# Mutating a minibinder against ArfGAP with dual PH domains 2

The target is ArfGAP with dual PH domains 2, from Amniota, possibly a single domain of it: MGDRERNKKRLLELLRAAGTGNARCADCGAADPDWASYKLGVFICLHCSGVHRNFPDISRVKSVRLDFWEDGLVEFMTHNGNLRAKAKYEARVPAFYYIPQASDCLVLKEQWIRAKYERQEFMADGKNISLTV

The starting design is a 75-residue minibinder: QSLEEIIEKAIEEGLEYLRPDESEPPRIVGFPREDENGKPLRIVIIFVKENGRWVPDKVFVAYSGNFEEIRIRRR

Modelled complex:
Amino acid sequence: MGDRERNKKRLLELLRAAGTGNARCADCGAADPDWASYKLGVFICLHCSGVHRNFPDISRVKSVRLDFWEDGLVEFMTHNGNLRAKAKYEARVPAFYYIPQASDCLVLKEQWIRAKYERQEFMADGKNISLTV
Amino acid sequence: QSLEEIIEKAIEEGLEYLRPDESEPPRIVGFPREDENGKPLRIVIIFVKENGRWVPDKVFVAYSGNFEEIRIRRR
Repeated sequence: MGDRERNKKRLLELLRAAGTGNARCADCGAADPDWASYKLGVFICLHCSGVHRNFPDISRVKSVRLDFWEDGLVEFMTHNGNLRAKAKYEARVPAFYYIPQASDCLVLKEQWIRAKYERQEFMADGKNISLTV
Repeated sequence: QSLEEIIEKAIEEGLEYLRPDESEPPRIVGFPREDENGKPLRIVIIFVKENGRWVPDKVFVAYSGNFEEIRIRRR
């Protein structure tokens, strides 16, 4: 009985947990994400995880199923998750801003992901995207 | 109203939302529209800042399926 298998089971339970938003990719809404950023506390799909690898100072990703997860990282994911991240990083998304869907190309997804986490454009206490309306 | 005219109006509307003094990163703007037959049409435009001005960079259009990129004249 390895901690590896126990921690994998704990993460899989988090993906199914009601009221967390973890069953859908935090970035594009794709069903059944199997990757996670252990710096941002989000569960994401394979394609969005590839975008996160472009800014490793801000986001670091692991496969829920294939990578080793130590206890501290599982605890971190337990106390964060997609709903909390959405409240933090998508607090003030302008109505005109297009949020990509699972089937959209990576060009659109990358712009969205970088805006949220690299530039932090939609946080409640961050700089506003200026709106003329 | 042709598709080109619909896109041009979406660009004009997008530029009204984007202030000249904003930061340089690209902006993604969505425009729900109707085509000339009244059927749903979705337009997404990526705006970039060039020489202190916002300009459209890429345009994506979807009627009932996936977005397809439309080539636009730039300058």

The site combines the target's aromatic loop residues Phe96, Tyr97 and Tyr98 with nearby Asp104 and Cys105, helical Leu108 and Gln111, and charged Arg119 and Glu121. The binder's first strand forms backbone hydrogen bonds with the aromatic loop, while its other strands reach toward Leu108 and Asp104.

All structures and outcomes here are computed predictions of the interface, not measurements. Each trial modifies the best design so far, called the parent.

## Trial 1: Ile28Tyr

Binder Ile28, in the first strand, nestles among target Tyr97, Tyr98, Leu108 and Gln111, and shares a backbone hydrogen bond with Tyr98. With Ile28Tyr, the binder is predicted to end up binding worse. The model cannot place it reliably on the target. A long, rigid ring probably fits poorly in the space a compact, branched side chain fills.

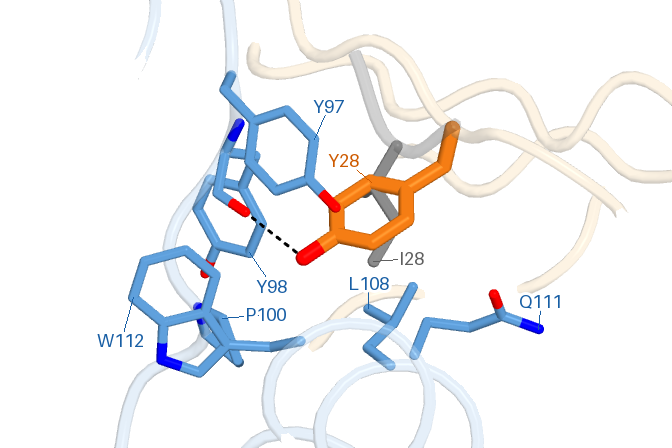
Ile28Tyr near target Tyr97, Tyr98, Leu108 and Gln111, with the old side chain gray, the new one orange and target residues blue. Here and below, any dashes link polar atoms that lie close in one sampled model; the description keeps to bonds found in a majority of the models.

## Trial 2: Pro26Arg + Ile46Leu

Binder loop residue Pro26 rests against target Gln111, and Ile46, in the second strand, meets target Leu108. For this binder, the pair is predicted to hinder binding. No dependable arrangement emerges. Losing proline may loosen the loop, or leucine's different branching may spoil the fit.

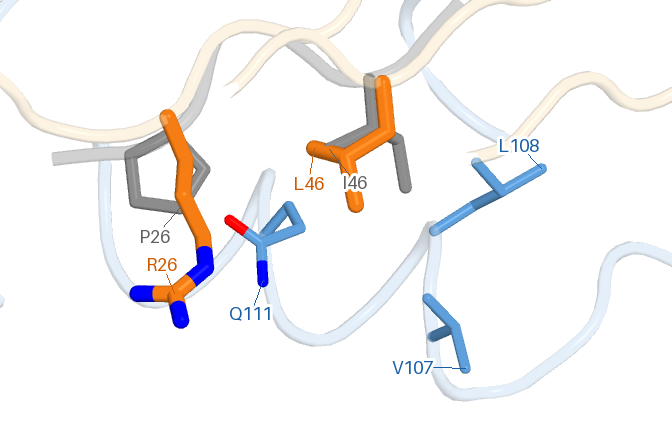
Pro26Arg + Ile46Leu near target Val107, Leu108 and Gln111.

## Trial 3: Arg19Tyr + Pro26Ser

Binder Arg19, in the helix, has no lasting target contact, while Pro26 lies against target Gln111. Compared with the parent, these mutations are predicted to reduce affinity. The docking becomes uncertain. Serine, like arginine, lacks proline's backbone restraint, although the helix mutation could also contribute.

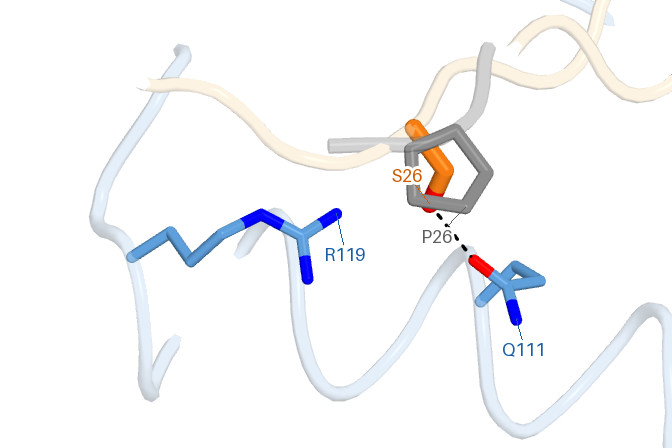
Pro26Ser near target Gln111 and Arg119.

## Trial 4: Pro26Ser + Phe60Trp

Alongside the Pro26 contact with target Gln111, this trial alters binder Phe60, which covers target Cys105 and Leu108 from the third strand. The model says the pair weakens the interface. It finds no convincing placement. Tryptophan may be too bulky, but the loss of proline could equally be responsible.

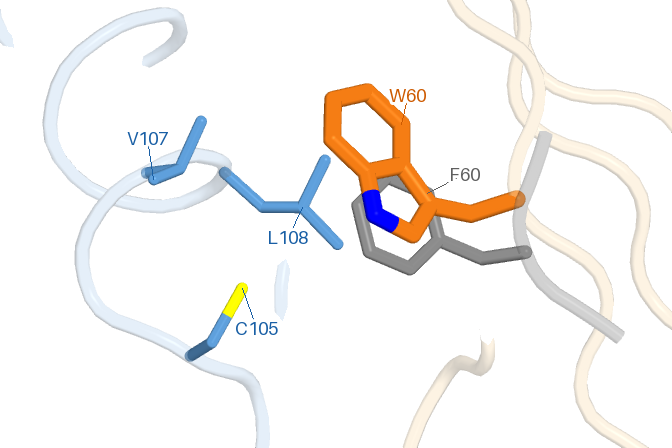
Phe60Trp near target Cys105, Val107 and Leu108.

## Trial 5: Arg27Gln + Phe60Leu

Binder Arg27, in the first strand, forms a salt bridge with target Glu121 but sits near the like-charged target Arg119. Phe60 covers target Cys105 and Leu108. With both replaced, predicted binding ends up worse. The complex is too uncertain to read contacts from. Glutamine removes both attraction and repulsion, while leucine offers less nonpolar surface, and their effects cannot be separated.

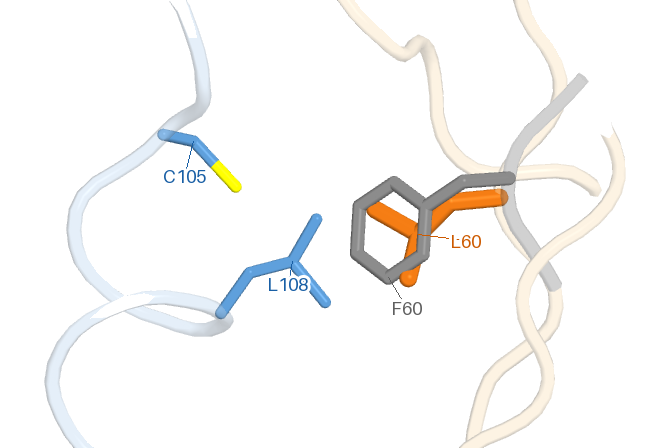
Phe60Leu near target Cys105 and Leu108.

## Trial 6: Lys58Leu + Phe60Leu

Binder Lys58 only grazes target Val107, while its strand neighbor Phe60 lies over target Cys105 and Leu108. This combination is expected to hinder binding. The binder's position is again unresolved. Leucine may cover the patch less well than a flat ring, though Phe60Leu has not been tested alone.

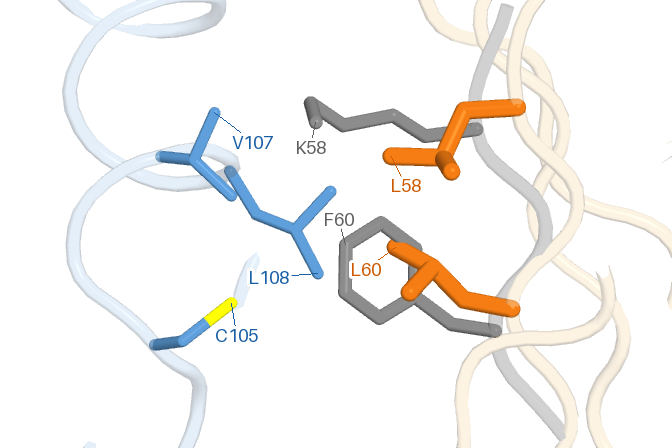
Lys58Leu + Phe60Leu near target Cys105, Val107 and Leu108.

## Trial 7: Ile28Phe + Val44Leu

Binder Ile28 and second-strand Val44 both touch target Tyr98 and Leu108. Relative to the parent, enlarging both is predicted to reduce affinity. No trustworthy binding geometry results. Crowding is plausible, as with tyrosine at position 28, and both mutations give up the beta branching that suits strands.

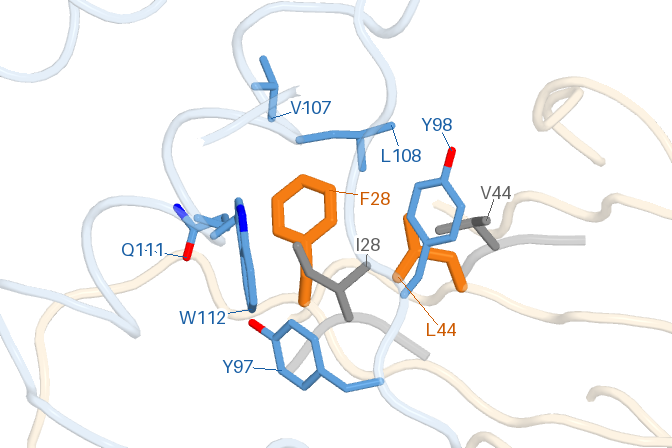
Ile28Phe + Val44Leu near target Tyr97, Tyr98, Leu108 and Gln111.

## Trial 8: Arg27Ile

Binder Arg27 lies between attraction to target Glu121 and repulsion from target Arg119. The model says Ile27 leaves the interface about as strong as before. Isoleucine gives up the salt bridge and leans on target Tyr97. That contact and relief from repulsion may offset the loss. The starting design remains the parent.

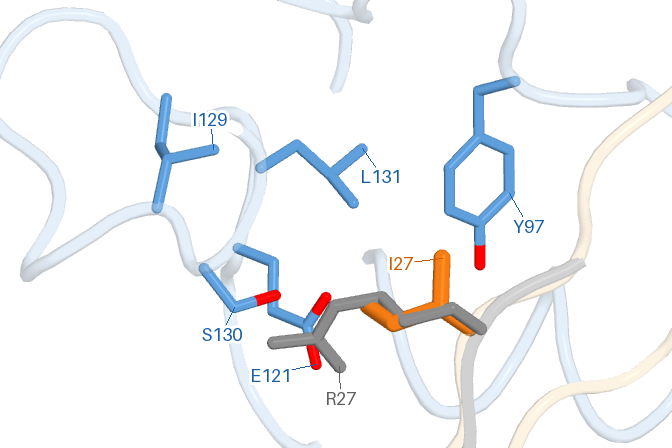
Arg27Ile near target Tyr97 and Glu121.

## Trial 9: Pro25Tyr

Binder Pro25, in the loop before the first strand, touches target Arg119. With Pro25Tyr, the binder is predicted to bind far better. Tyrosine keeps that contact and also reaches target Glu121. Its broad ring and polar tip probably suit these long, charged side chains, since aromatic faces pair well with arginine. This design becomes the parent.

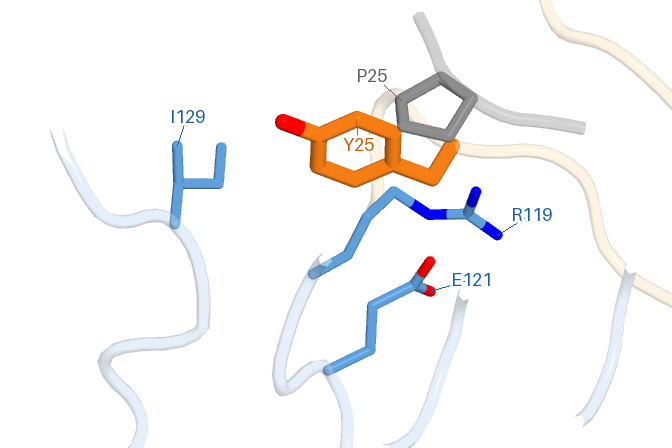
Pro25Tyr near target Arg119 and Glu121.

## Trial 10: Tyr25Lys + Val29Gly

Binder Tyr25 lies against target Arg119 and Glu121, and first-strand Val29 meets target Phe96. For this binder, the two mutations are predicted to hinder binding severely. The model loses any clear placement. Lysine puts positive charge near Arg119, while glycine removes a nonpolar contact and may destabilize the strand. Either could be costly.

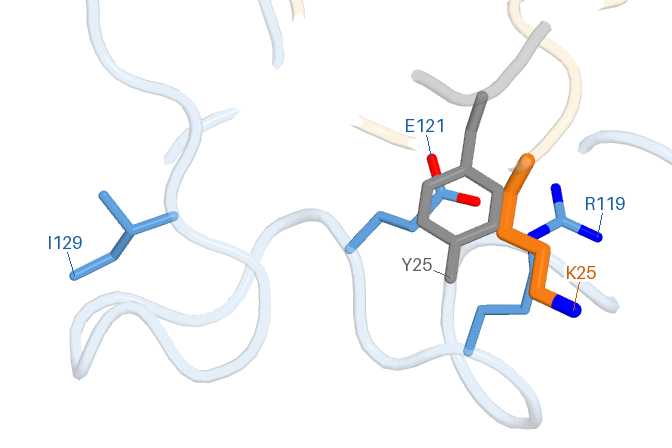
Tyr25Lys near target Arg119 and Glu121.

## Trial 11: Gly65Glu + Phe67Thr

Binder loop residue Gly65 makes no persistent contact, while Phe67, in the fourth strand, touches target Tyr98, Asp104 and Leu108. Compared with the parent, the pair is predicted to enhance affinity.

Thr67 sits against Asp104 and hydrogen-bonds to it, and Glu65 just brushes target Ser103. Elsewhere, binder Ile28 reaches target Trp112, and binder Arg42 gains a hydrogen bond to Tyr98. A small hydroxyl side chain plausibly suits an aspartate better than a nonpolar ring does, though neither mutation is isolated. Both carry forward.

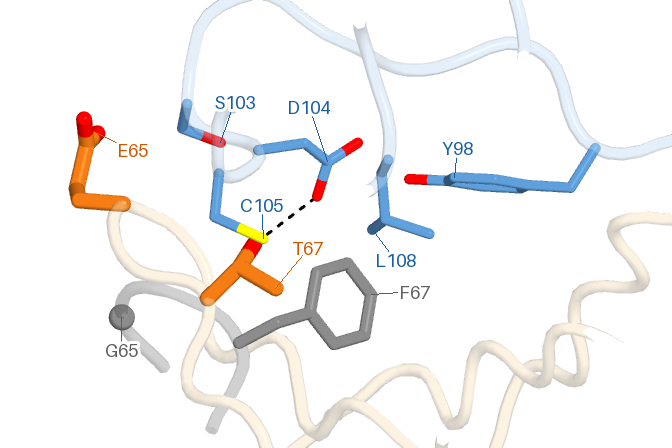
Gly65Glu + Phe67Thr near target Tyr98, Ser103 and Asp104.

## Trial 12: Arg27Met

In this parent, binder Arg27 lies along target Phe96 and Tyr97 and forms its salt bridge with Glu121. The model says Arg27Met weakens the interface.

Methionine keeps the aromatic contacts but loses the bridge. Binder Glu22 gains contact with Phe96, while binder Ile28 leaves target Trp112 and binder Arg42 loses a salt bridge with target Asp104. Since isoleucine was tolerated earlier, the cost may depend on the new parent or these wider shifts, rather than on charge alone.

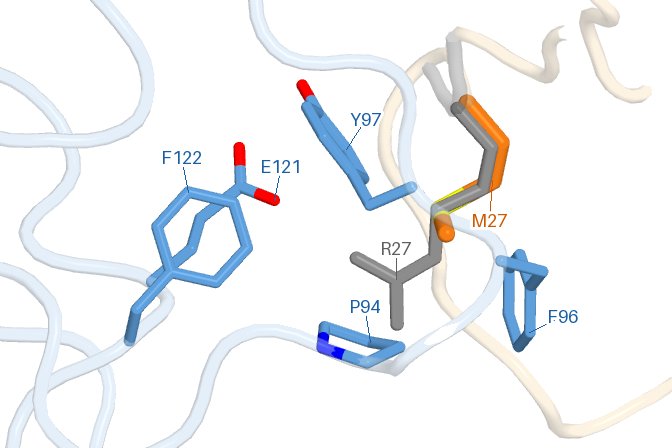
Arg27Met near target Phe96, Tyr97 and Glu121.

## Trial 13: Asp21Asn

Binder Asp21, in the loop after the helix, makes only glancing contact with target Phe96. With Asp21Asn, predicted binding ends up far worse. Asparagine makes the same faint contact, and binder Ile28 loses touch with target Trp112. These contacts do not explain so large a drop. The negative charge may help organize the binder's loop.

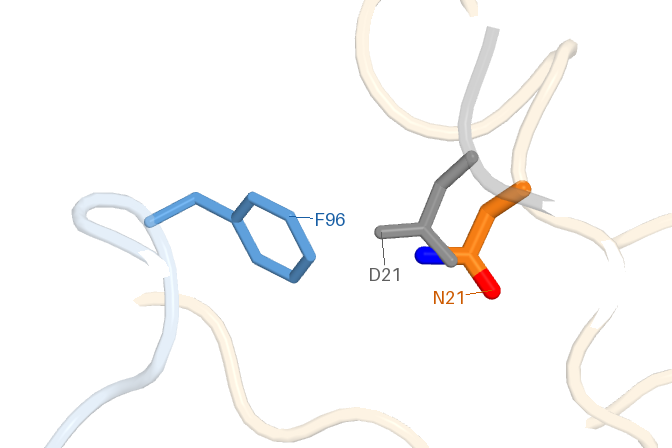
Asp21Asn near target Phe96.

## Trial 14: Glu24Pro + Arg27Met

Binder loop residue Glu24 has no regular target partner, while Arg27 engages target Phe96, Tyr97 and Glu121. Together, the mutations are expected to hinder binding. Pro24 adds no stable contact, and Met27 keeps only the aromatic ones. The binder's Ile28 and Arg42 again lose their links to target Trp112 and Asp104, suggesting that methionine accounts for much of the decline.

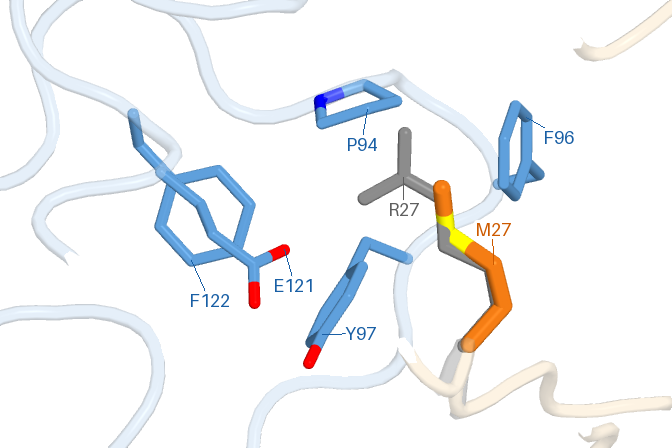
Arg27Met near target Phe96, Tyr97 and Glu121.

## Trial 15: Tyr17Ala + Tyr25Leu

Binder Tyr17 reaches from the helix to target Phe96, and Tyr25 meets target Arg119 and Glu121. Against the parent, this pair is predicted to reduce affinity sharply. Alanine no longer holds contact with Phe96. Leucine still touches both charged residues, but lacks an aromatic face and hydroxyl. Either change, or both, could explain the loss.

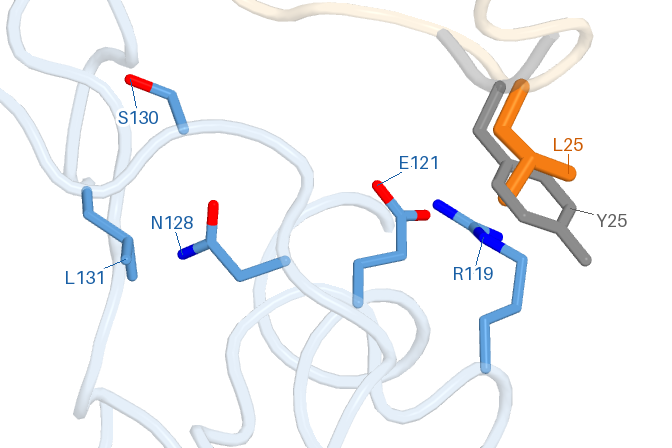
Tyr25Leu near target Arg119 and Glu121.

## Trial 16: Tyr17Ile + Lys58Arg

Binder Tyr17 rests on target Phe96, while Lys58 only skims target Val107. The model says these mutations strengthen the interface. Isoleucine retains the Phe96 contact, suggesting that nonpolar bulk suffices there, and arginine settles more fully against Val107, perhaps through its longer reach. Their separate contributions are unknown, and both are kept.

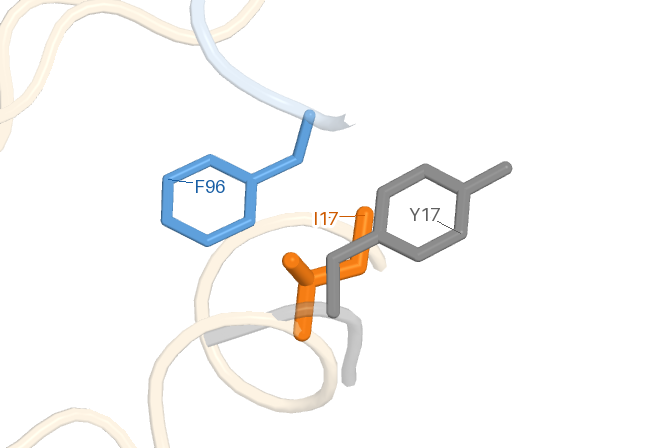
Tyr17Ile near target Phe96.

## The resulting design

The best design carries Tyr17Ile + Pro25Tyr + Lys58Arg + Gly65Glu + Phe67Thr. It is predicted to bind far better than the starting design, with a confidently modelled interface.

Its sequence is: QSLEEIIEKAIEEGLEILRPDESEYPRIVGFPREDENGKPLRIVIIFVKENGRWVPDRVFVAYSENTEEIRIRRR

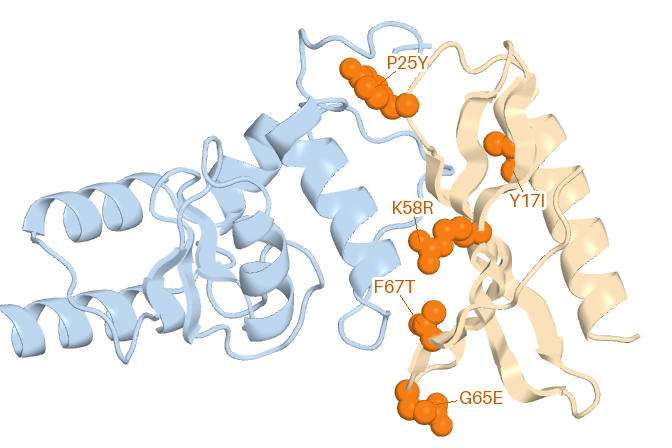
The whole final complex, with the target pale blue, the binder pale orange and side chains that differ from the start shown as orange spheres.

## What this target wants from a binder

The predictions favor a snug, nonpolar center. Binder Ile28 sits against target Tyr97, Tyr98 and Gln111, with a backbone hydrogen bond to Tyr98, while binder Val44, Ile46 and Phe60 cover target Leu108. Target Phe96 takes nonpolar partners, here binder Ile17, Leu18 and Val29.

Around this center, the predictions favor tyrosine at binder position 25, against target Arg119 and Glu121, which is the one gain traced to a single mutation. They also favor keeping binder Arg27 for its salt bridge to Glu121, although isoleucine was tolerated in the starting design. With less certainty, they support a small hydrogen-bonding residue at position 67 facing target Asp104, and arginine at 58 over target Val107.

They argue against aromatic rings at binder position 28, methionine at 27 and asparagine in place of Asp21, despite that residue's slight target contact. Replacing Pro26 or Phe60, or shrinking position 17 to alanine or 29 to glycine, also looks unfavorable, though these changes were only tested in pairs.